Client: The target is 5-hydroxyisourate hydrolase, with this sequence: MSGLTTHILDQASGKPAAGVGVRVSRRDGEQTQWLAELRTDADGRARLVAGEDLAVGGYRLEFAIGDHFKASGLPVSDPPFLDVVVIDFAVSNLDQHWHVPLLVSPYGYSTYRGS

The starting minibinder is: SEREREVDRLMQEFFRALPRISVRRLRELAAEVERRAAGYGVDLPPPPAEETAGELILYLKFIQVDFIFRVAKQGKDAVRVQRQLVRAAERLAQ

This is the structural model for those sequences.
Amino acid sequence: MSGLTTHILDQASGKPAAGVGVRVSRRDGEQTQWLAELRTDADGRARLVAGEDLAVGGYRLEFAIGDHFKASGLPVSDPPFLDVVVIDFAVSNLDQHWHVPLLVSPYGYSTYRGS
Amino acid sequence: SEREREVDRLMQEFFRALPRISVRRLRELAAEVERRAAGYGVDLPPPPAEETAGELILYLKFIQVDFIFRVAKQGKDAVRVQRQLVRAAERLAQ
């Protein structure tokens, strides 16, 4: 069953990043169309686009990471090094699930395409 | 708490071992974590679409953190489980 999901883990705390704001947009040429803004659940997970609504083409995810770490109580810089983490990617087919996880610390992040 | 700090320290030890492990052995380590997680009834996030060493390292970081968090949420001994994962990673790094 296709769909677009994410999962955010806070590498600094070793815990899911719950309540993180995520904006989801379609990219069409040079235009972007805002689709949703939501927050990760208690396990750091979010379903960003339901399978029936997923389309082939470009997407943008915007993760409010600066706000997450400011709320965490960790001693982070002011302003924070990472503020909004942006991942632009493309869905090339609808024959699989699309998972875009985020492993994040105050000073770096990693992602990969999961299935 | 002190247990949380110990888990975090062991998590970093696990992370430091990963670059020293061959890609074939990274796959073996991922399978070991997956088997242990299944034994706890923990559904791990899906594996990478590609199995390069880099993607397996990121996957291993991710599933190790998620698995240990969920062990702790079950009230189980997360420190002991984390030590077992570190030991497995160090063995495969040799």
């Amino acid at each position: 069953m296709s769909g677009l999901t994410t999962h955010i883990l806070d590498q600094a705390s070793g815990k899911p990043a719950a309540g993180v704001g995520v904006r989801v947009s379609r990219r069409d040429g040079e235009q972007t169309q805002w689709l949703a803004e939501l927050r990760t659940d208690a396990d750091g997970r979010a379903r960003l686009v339901a399978g029936e609504d997923l389309a082939v083409g470009g997407y943008r995810l915007e993760f409010a990471i600066g706000d997450h770490f400011k709320a965490s109580g960790l001693p982070v810089s002011d302003p924070p090094f990472l503020d909004v983490v942006v991942i632009d990617f493309a869905v090339s087919n609808l024959d699989q699930h699309w998972h875009v996880p985020l492993l994040v610390s105050p000073y770096g992040y990693s992602t990969y395409r999961g299935s | 708490s002190e247990r949380e700090r110990e888990v975090d320290r062991l998590m970093q030890e696990f992370f430091r071992a990963l670059p020293r492990i061959s890609v074939r052995r990274l796959r073996e380590l991922a399978a070991e974590v997956e088997r242990r997680a299944a034994g706890y009834g923990v559904d791990l996030p899906p594996p990478p679409a590609e199995e390069t060493a880099g993607e397996l390292i990121l996957y291993l970081k991710f599933i190790q953190v998620d698995f240990i968090f969920r062990v702790a949420k079950q009230g189980k001994d997360a420190v002991r489980v984390q030590r077992q994962l570190v030991r497995a990673a160090e063995r495969l790094a040799q």

Consultant: All the structures and binding outcomes here are computed predictions, not measurements.

Client: Can a variant with isoleucine in place of Asp8 and leucine in place of Lys61 out-bind the starting design, our baseline?

Consultant: No, it is predicted to fall far short. In the baseline, Lys61 rests against the target's Leu103, while Asp8 has no lasting contact. The variant cannot be placed reliably on the target, so neither substitution can be singled out.

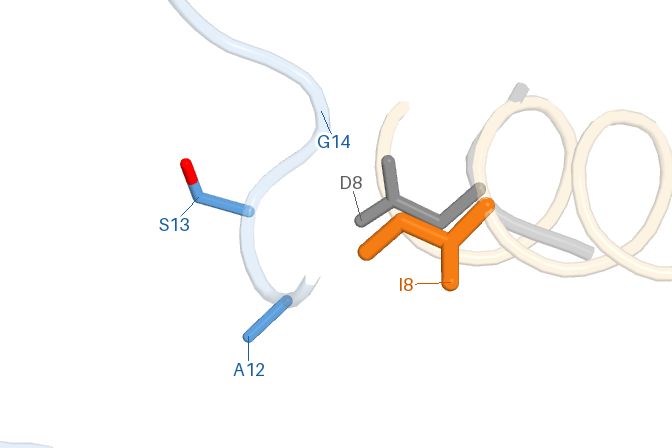
Isoleucine (orange) in place of Asp8 (gray), overlaid on the baseline pose, with target Ala12, Ser13 and Gly14 in blue. In every panel, a dashed line is a polar contact in that particular model; a bond that most other predictions lack is treated as absent in the text.

Client: With tyrosine in place of Pro48 and isoleucine in place of Phe62, is the binder a weaker or stronger partner?

Consultant: Weaker, the predictions suggest. The baseline's loop residue Pro48 touches target Tyr112, and Phe62 on helix 3 covers target His7, Leu9, Pro101 and Leu103. Isoleucine may cover that largely nonpolar patch less fully, but the variant's pose is uncertain and either substitution could be responsible.

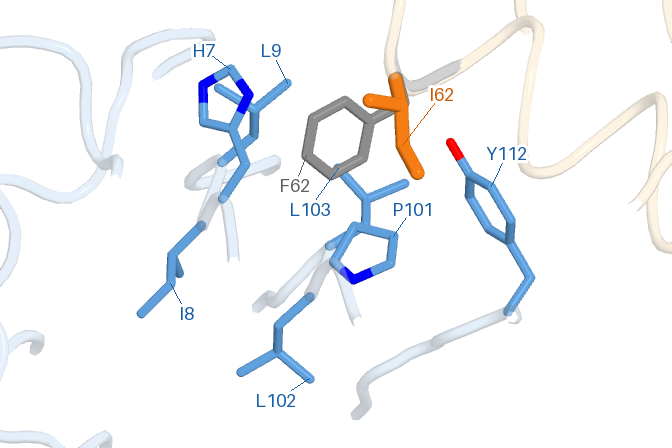
Isoleucine in place of Phe62, overlaid on the baseline pose beside target His7, Leu9, Pro101 and Leu103.

Client: With glutamate in place of Tyr59, how well does it bind?

Consultant: Less well than before, by prediction. Tyr59, on helix 3, lies against target Tyr112. No dependable pose emerges with glutamate, but a charged carboxylate is plausibly a poorer neighbour for that ring than another aromatic.

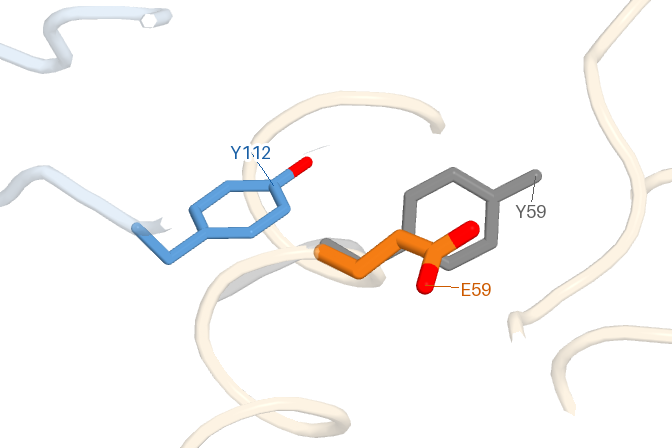
Glutamate in place of Tyr59, with target Tyr112.

Client: How does lysine in place of both Ala49 and Tyr59 compare with the baseline?

Consultant: It is expected to underperform badly. Ala49 normally touches target Arg113 and shares a backbone hydrogen bond with it, and position 59 again trades its ring for a charge. That trade may contribute, though there is no trustworthy structure to check.

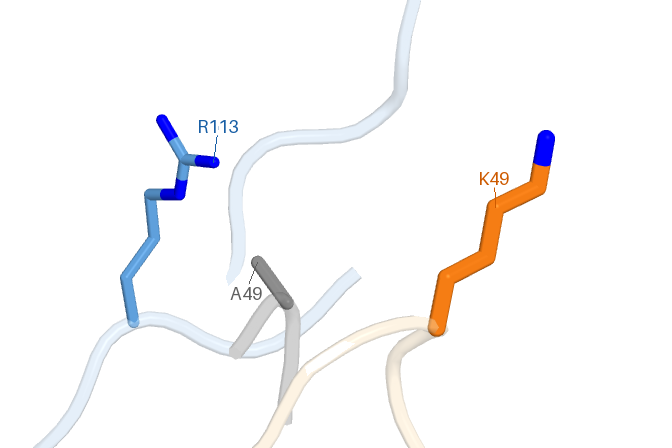
Lysine in place of Ala49, superimposed on the baseline pose near target Arg113.

Client: Does serine in place of Asp66 reduce binding?

Consultant: No, predicted binding holds, though without a gain the baseline stays. Asp66 on helix 3 forms a salt bridge with target Arg45, whereas serine only grazes target His7 and Arg45. The bridge may be worth little, or shifts in nearby packing may offset its loss.

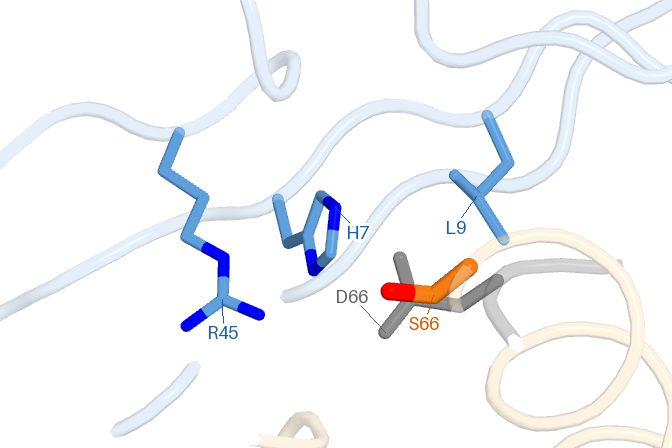
Serine in place of Asp66, with target His7, Leu9 and Arg45.

Client: Can leucine in place of Pro47, with asparagine in place of Phe62, beat the baseline?

Consultant: No, its computed binding falls far short. Pro47 hydrogen-bonds through its backbone to target Ser115 in the baseline, but the variant finds no convincing placement. Small, polar asparagine probably suits Phe62's patch poorly, although the altered loop could also matter.

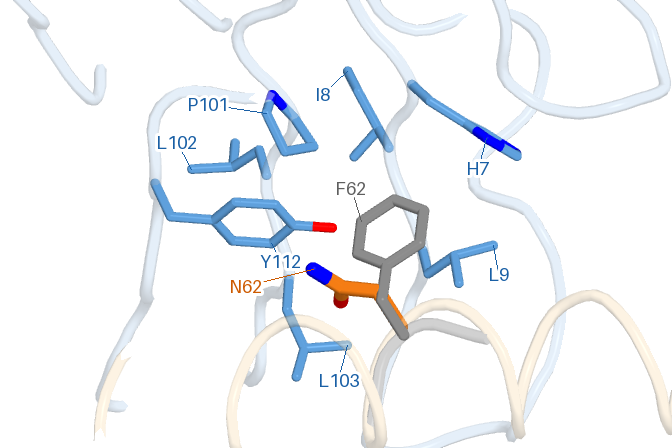
Asparagine in place of Phe62, overlaid on the baseline pose among target His7, Leu9, Pro101 and Leu103.

Client: Is the variant with tryptophan in place of Asp66 a weaker or stronger partner?

Consultant: Much stronger, as modelled, and it becomes the baseline. The salt bridge gives way to packing against target His7, Leu9 and Asp43. Since serine removes the charge without benefit, the gain likely comes from the broad indole ring burying more surface. The binder's Arg70 also no longer sits near the like-charged target Arg45, and its Met11 now reaches target Gln11.

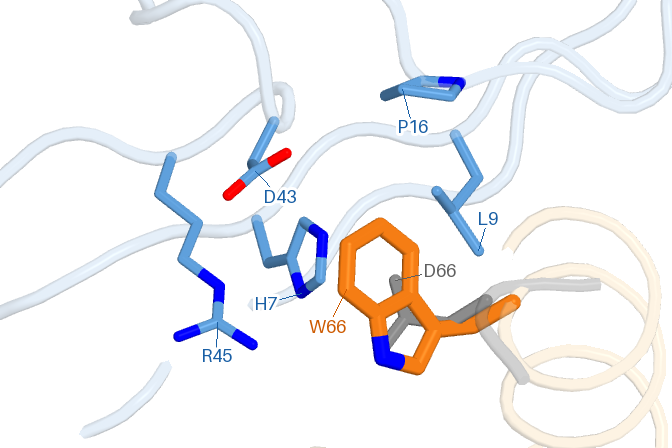
Tryptophan in place of Asp66, with target His7, Leu9, Asp43 and Arg45.

Client: After putting glutamate in place of Pro48 and tyrosine in place of Leu58, how well does it bind?

Consultant: Far less well, according to the prediction. Both original residues lean on target Tyr112. Added charge or bulk there could be disruptive, but with the variant's position unresolved, contacts cannot settle the cause.

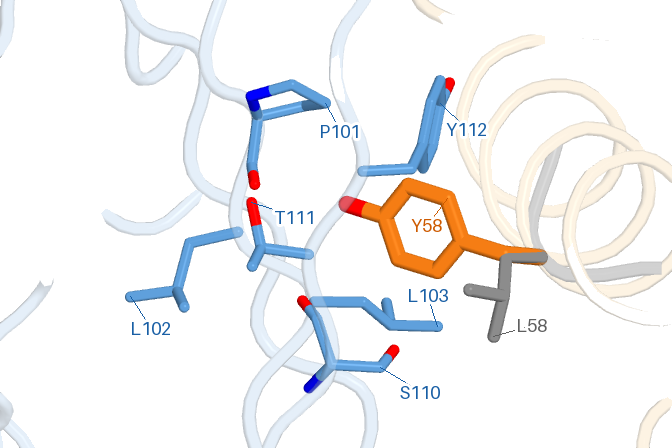
Tyrosine in place of Leu58, superimposed on the baseline pose near target Leu103, Ser110 and Tyr112.

Client: How do threonine in place of Val65 and aspartate in place of Trp66 affect the binder?

Consultant: It is predicted to underperform the baseline by a wide margin. Threonine keeps valine's contacts with target Leu9 and Gly14, while aspartate exchanges the indole's packing for the old salt bridge to target Arg45. That reverses a large gain and probably explains much of the drop, though threonine's polarity may add to it.

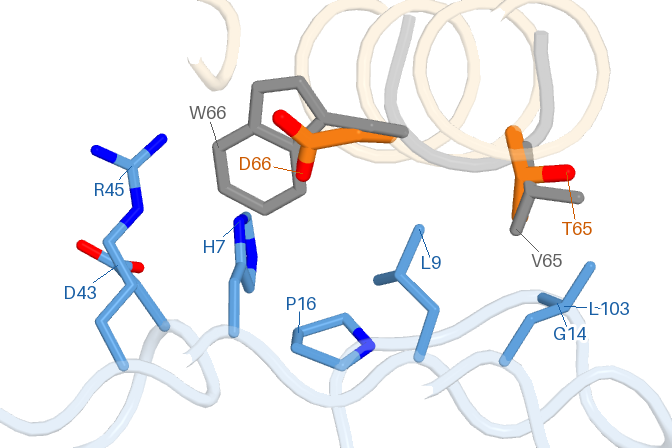
Aspartate in place of Trp66 and threonine in place of Val65, with target His7, Leu9, Gly14 and Arg45.

Client: Does arginine in place of Met11, with phenylalanine in place of Tyr59, reduce binding?

Consultant: No, it increases predicted binding, and both substitutions join the baseline. Where Met11 on helix 1 simply touches target Gln11, arginine hydrogen-bonds to the backbone of target Gln11 and Ala12, a role suited to its long reach and several donors. Phe59 still meets target Tyr112, so the hydroxyl seems dispensable. Neither substitution is tested alone, so the credit cannot be divided.

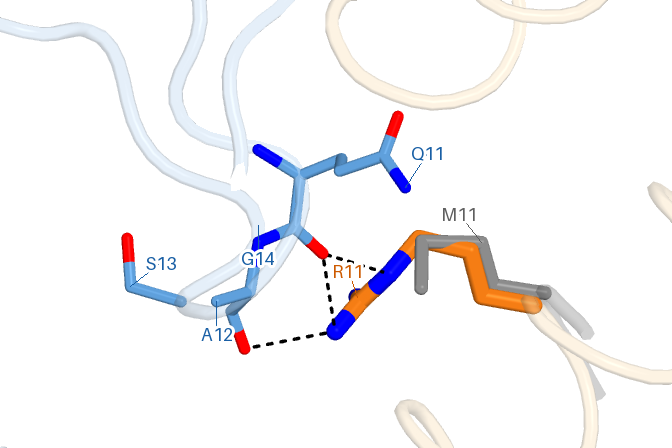
Arginine in place of Met11, with target Gln11, Ala12, Ser13 and Gly14.

Client: Can a variant with lysine in place of Ala49 and tyrosine in place of Phe69 out-bind that baseline?

Consultant: No, it ties in the predictions, and the baseline stands. Lysine still touches target Arg113 but loses the backbone hydrogen bond. Tyrosine, on helix 3, lies against target Lys15 and Pro16 just as phenylalanine does. The tie hints that position 59 is the greater problem in the double-lysine variant.

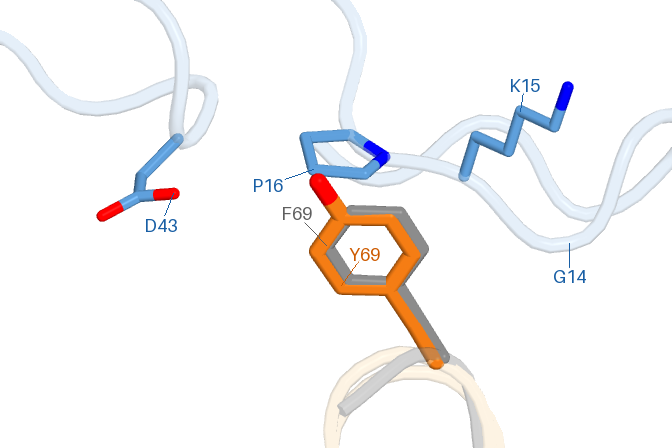
Tyrosine in place of Phe69, with target Lys15 and Pro16.

Client: With tyrosine in place of Arg11 and leucine in place of Val65, is it a weaker or stronger partner?

Consultant: Far weaker, it appears from the modelling. Tyrosine loses arginine's hydrogen bonds and only brushes target Gly14. Leucine meets target Gln11 instead of Leu9 and Gly14, perhaps because it is too long for valine's niche. Either loss could be costly.

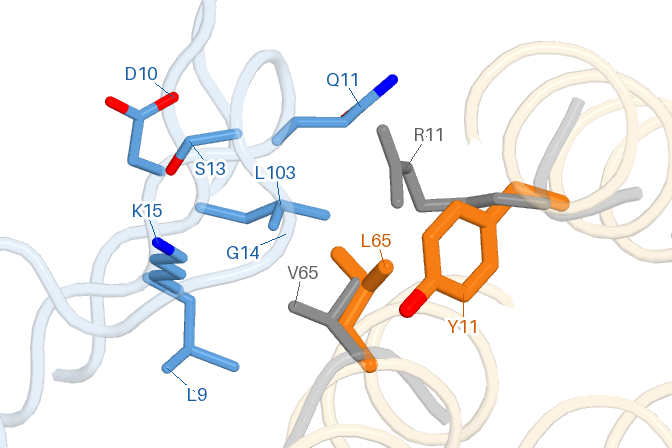
Leucine in place of Val65 and tyrosine in place of Arg11, with target Leu9, Gln11 and Gly14.

Client: How well does it bind with methionine in place of Phe59 and glycine in place of Phe62?

Consultant: Its expected binding is much poorer than before. The substitutions remove the rings facing target Tyr112 and the patch around target Leu9, and no reliable arrangement is found. Glycine probably leaves a gap and may loosen helix 3, though methionine's share is unknown.

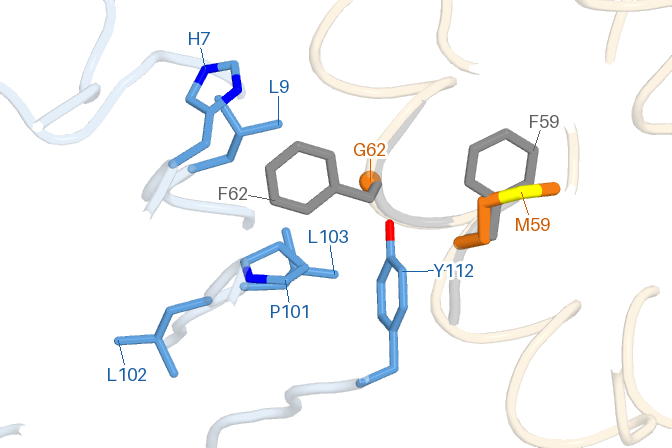
Glycine in place of Phe62 and methionine in place of Phe59, overlaid on the baseline pose with target His7, Leu9, Pro101 and Tyr112.

Client: How do you rate threonine in place of Phe15, together with methionine in place of Phe62?

Consultant: That variant is predicted to underperform the baseline. Threonine, on helix 1, gives up Phe15's contact with target Gln11, and the binder's Arg11 loses its hydrogen bonds. Methionine keeps target His7 and Leu9 but exchanges Pro101 and Leu102 for Leu103. The cost may be spread over both helices.

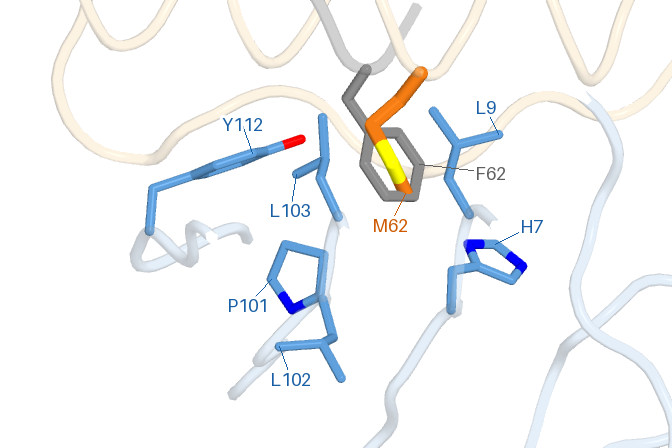
Methionine in place of Phe62, with target His7, Leu9, Pro101 and Leu103.

Client: Does histidine in place of Phe15, with glutamate in place of Phe62, reduce binding?

Consultant: Yes, it sharply reduces predicted binding. Histidine scarcely reaches target Gln11. Glutamate gains hydrogen bonds to target His7, His99 and Tyr112, yet sits against nonpolar Leu9, Pro101 and Leu103. Burying its charge may cost more than those bonds repay, although histidine could share the blame.

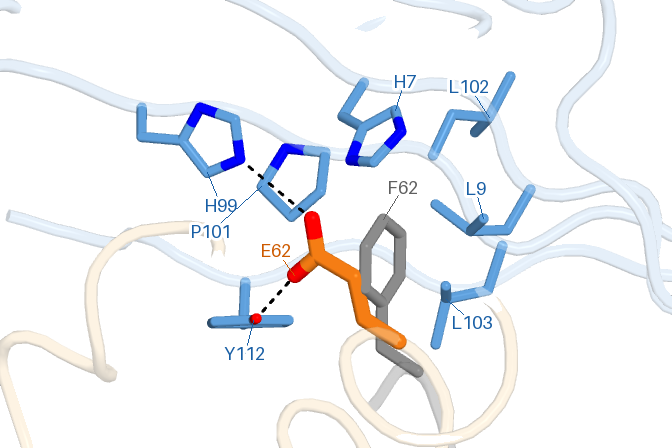
Glutamate in place of Phe62, with target His7, Leu9, His99 and Tyr112.

Client: Can a variant with proline in place of Leu58 and tyrosine in place of Phe69 out-bind the baseline?

Consultant: Yes, it is predicted to, and both substitutions are kept. Proline, on helix 3, retains leucine's contact with target Tyr112 but not Ser110, and tyrosine stays against target Lys15 and Pro16. The binder's Phe15 gains target Leu103, while its loop loses some contact. Tyr69 also appears in the earlier tie, which hints at proline, but nothing isolates it and the contacts do not clearly explain the gain.

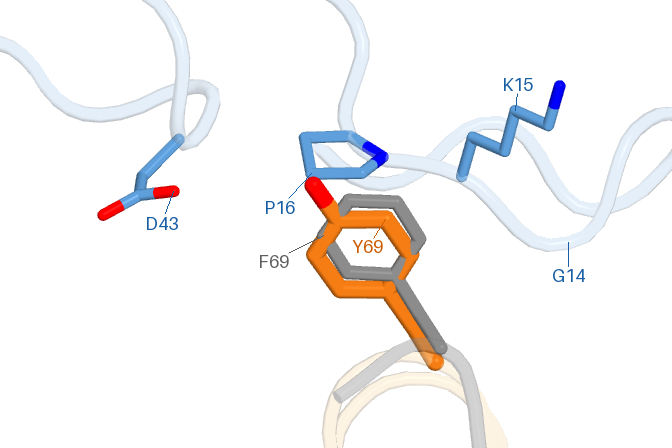
Tyrosine in place of Phe69, with target Gly14, Lys15, Pro16 and Asp43.

Client: Which design is best overall?

Consultant: This last variant, which is predicted to bind far better than the start and has a confidently modelled interface. It carries Arg11, Pro58, Phe59, Trp66 and Tyr69: SEREREVDRLRQEFFRALPRISVRRLRELAAEVERRAAGYGVDLPPPPAEETAGELIPFLKFIQVWFIYRVAKQGKDAVRVQRQLVRAAERLAQ

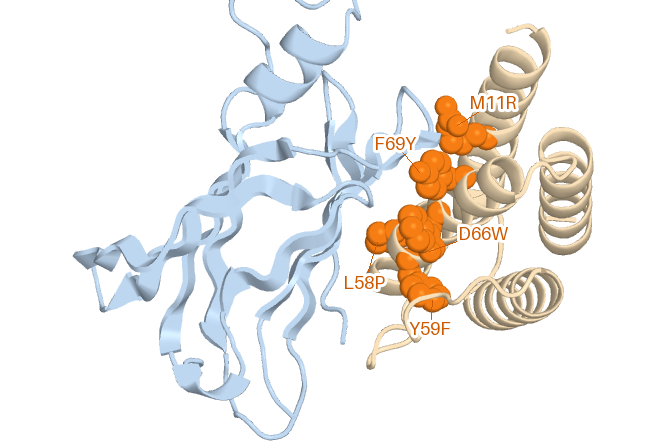
The final complex, with the target pale blue, the binder pale orange and side chains that differ from the start as orange spheres.

Client: What does this target want from a binder?

Consultant: The predictions favor a largely aromatic face on helix 3. The clearest evidence is for tryptophan at 66, against target His7, Leu9 and Asp43, which does much better than a salt bridge there. They also favor phenylalanine at 62 over the target's Leu9 and Pro101, compact valine at 65 by its Gly14, and rings at 59 and 69 against its Tyr112 and Pro16 respectively. Pro58 and Lys61 add contacts with target Tyr112 and Leu103. On helix 1, the preferred design has arginine at 11 bonding to the target's backbone, with phenylalanine at 15 packing nearby.

They disfavor charge at 59, and every variant replacing Phe62 fares worse, even one that adds hydrogen bonds. Extra bulk at 58 or 65 also looks risky. Apart from the single substitutions at 59 and 66, these preferences are inferred from paired changes and are less certain.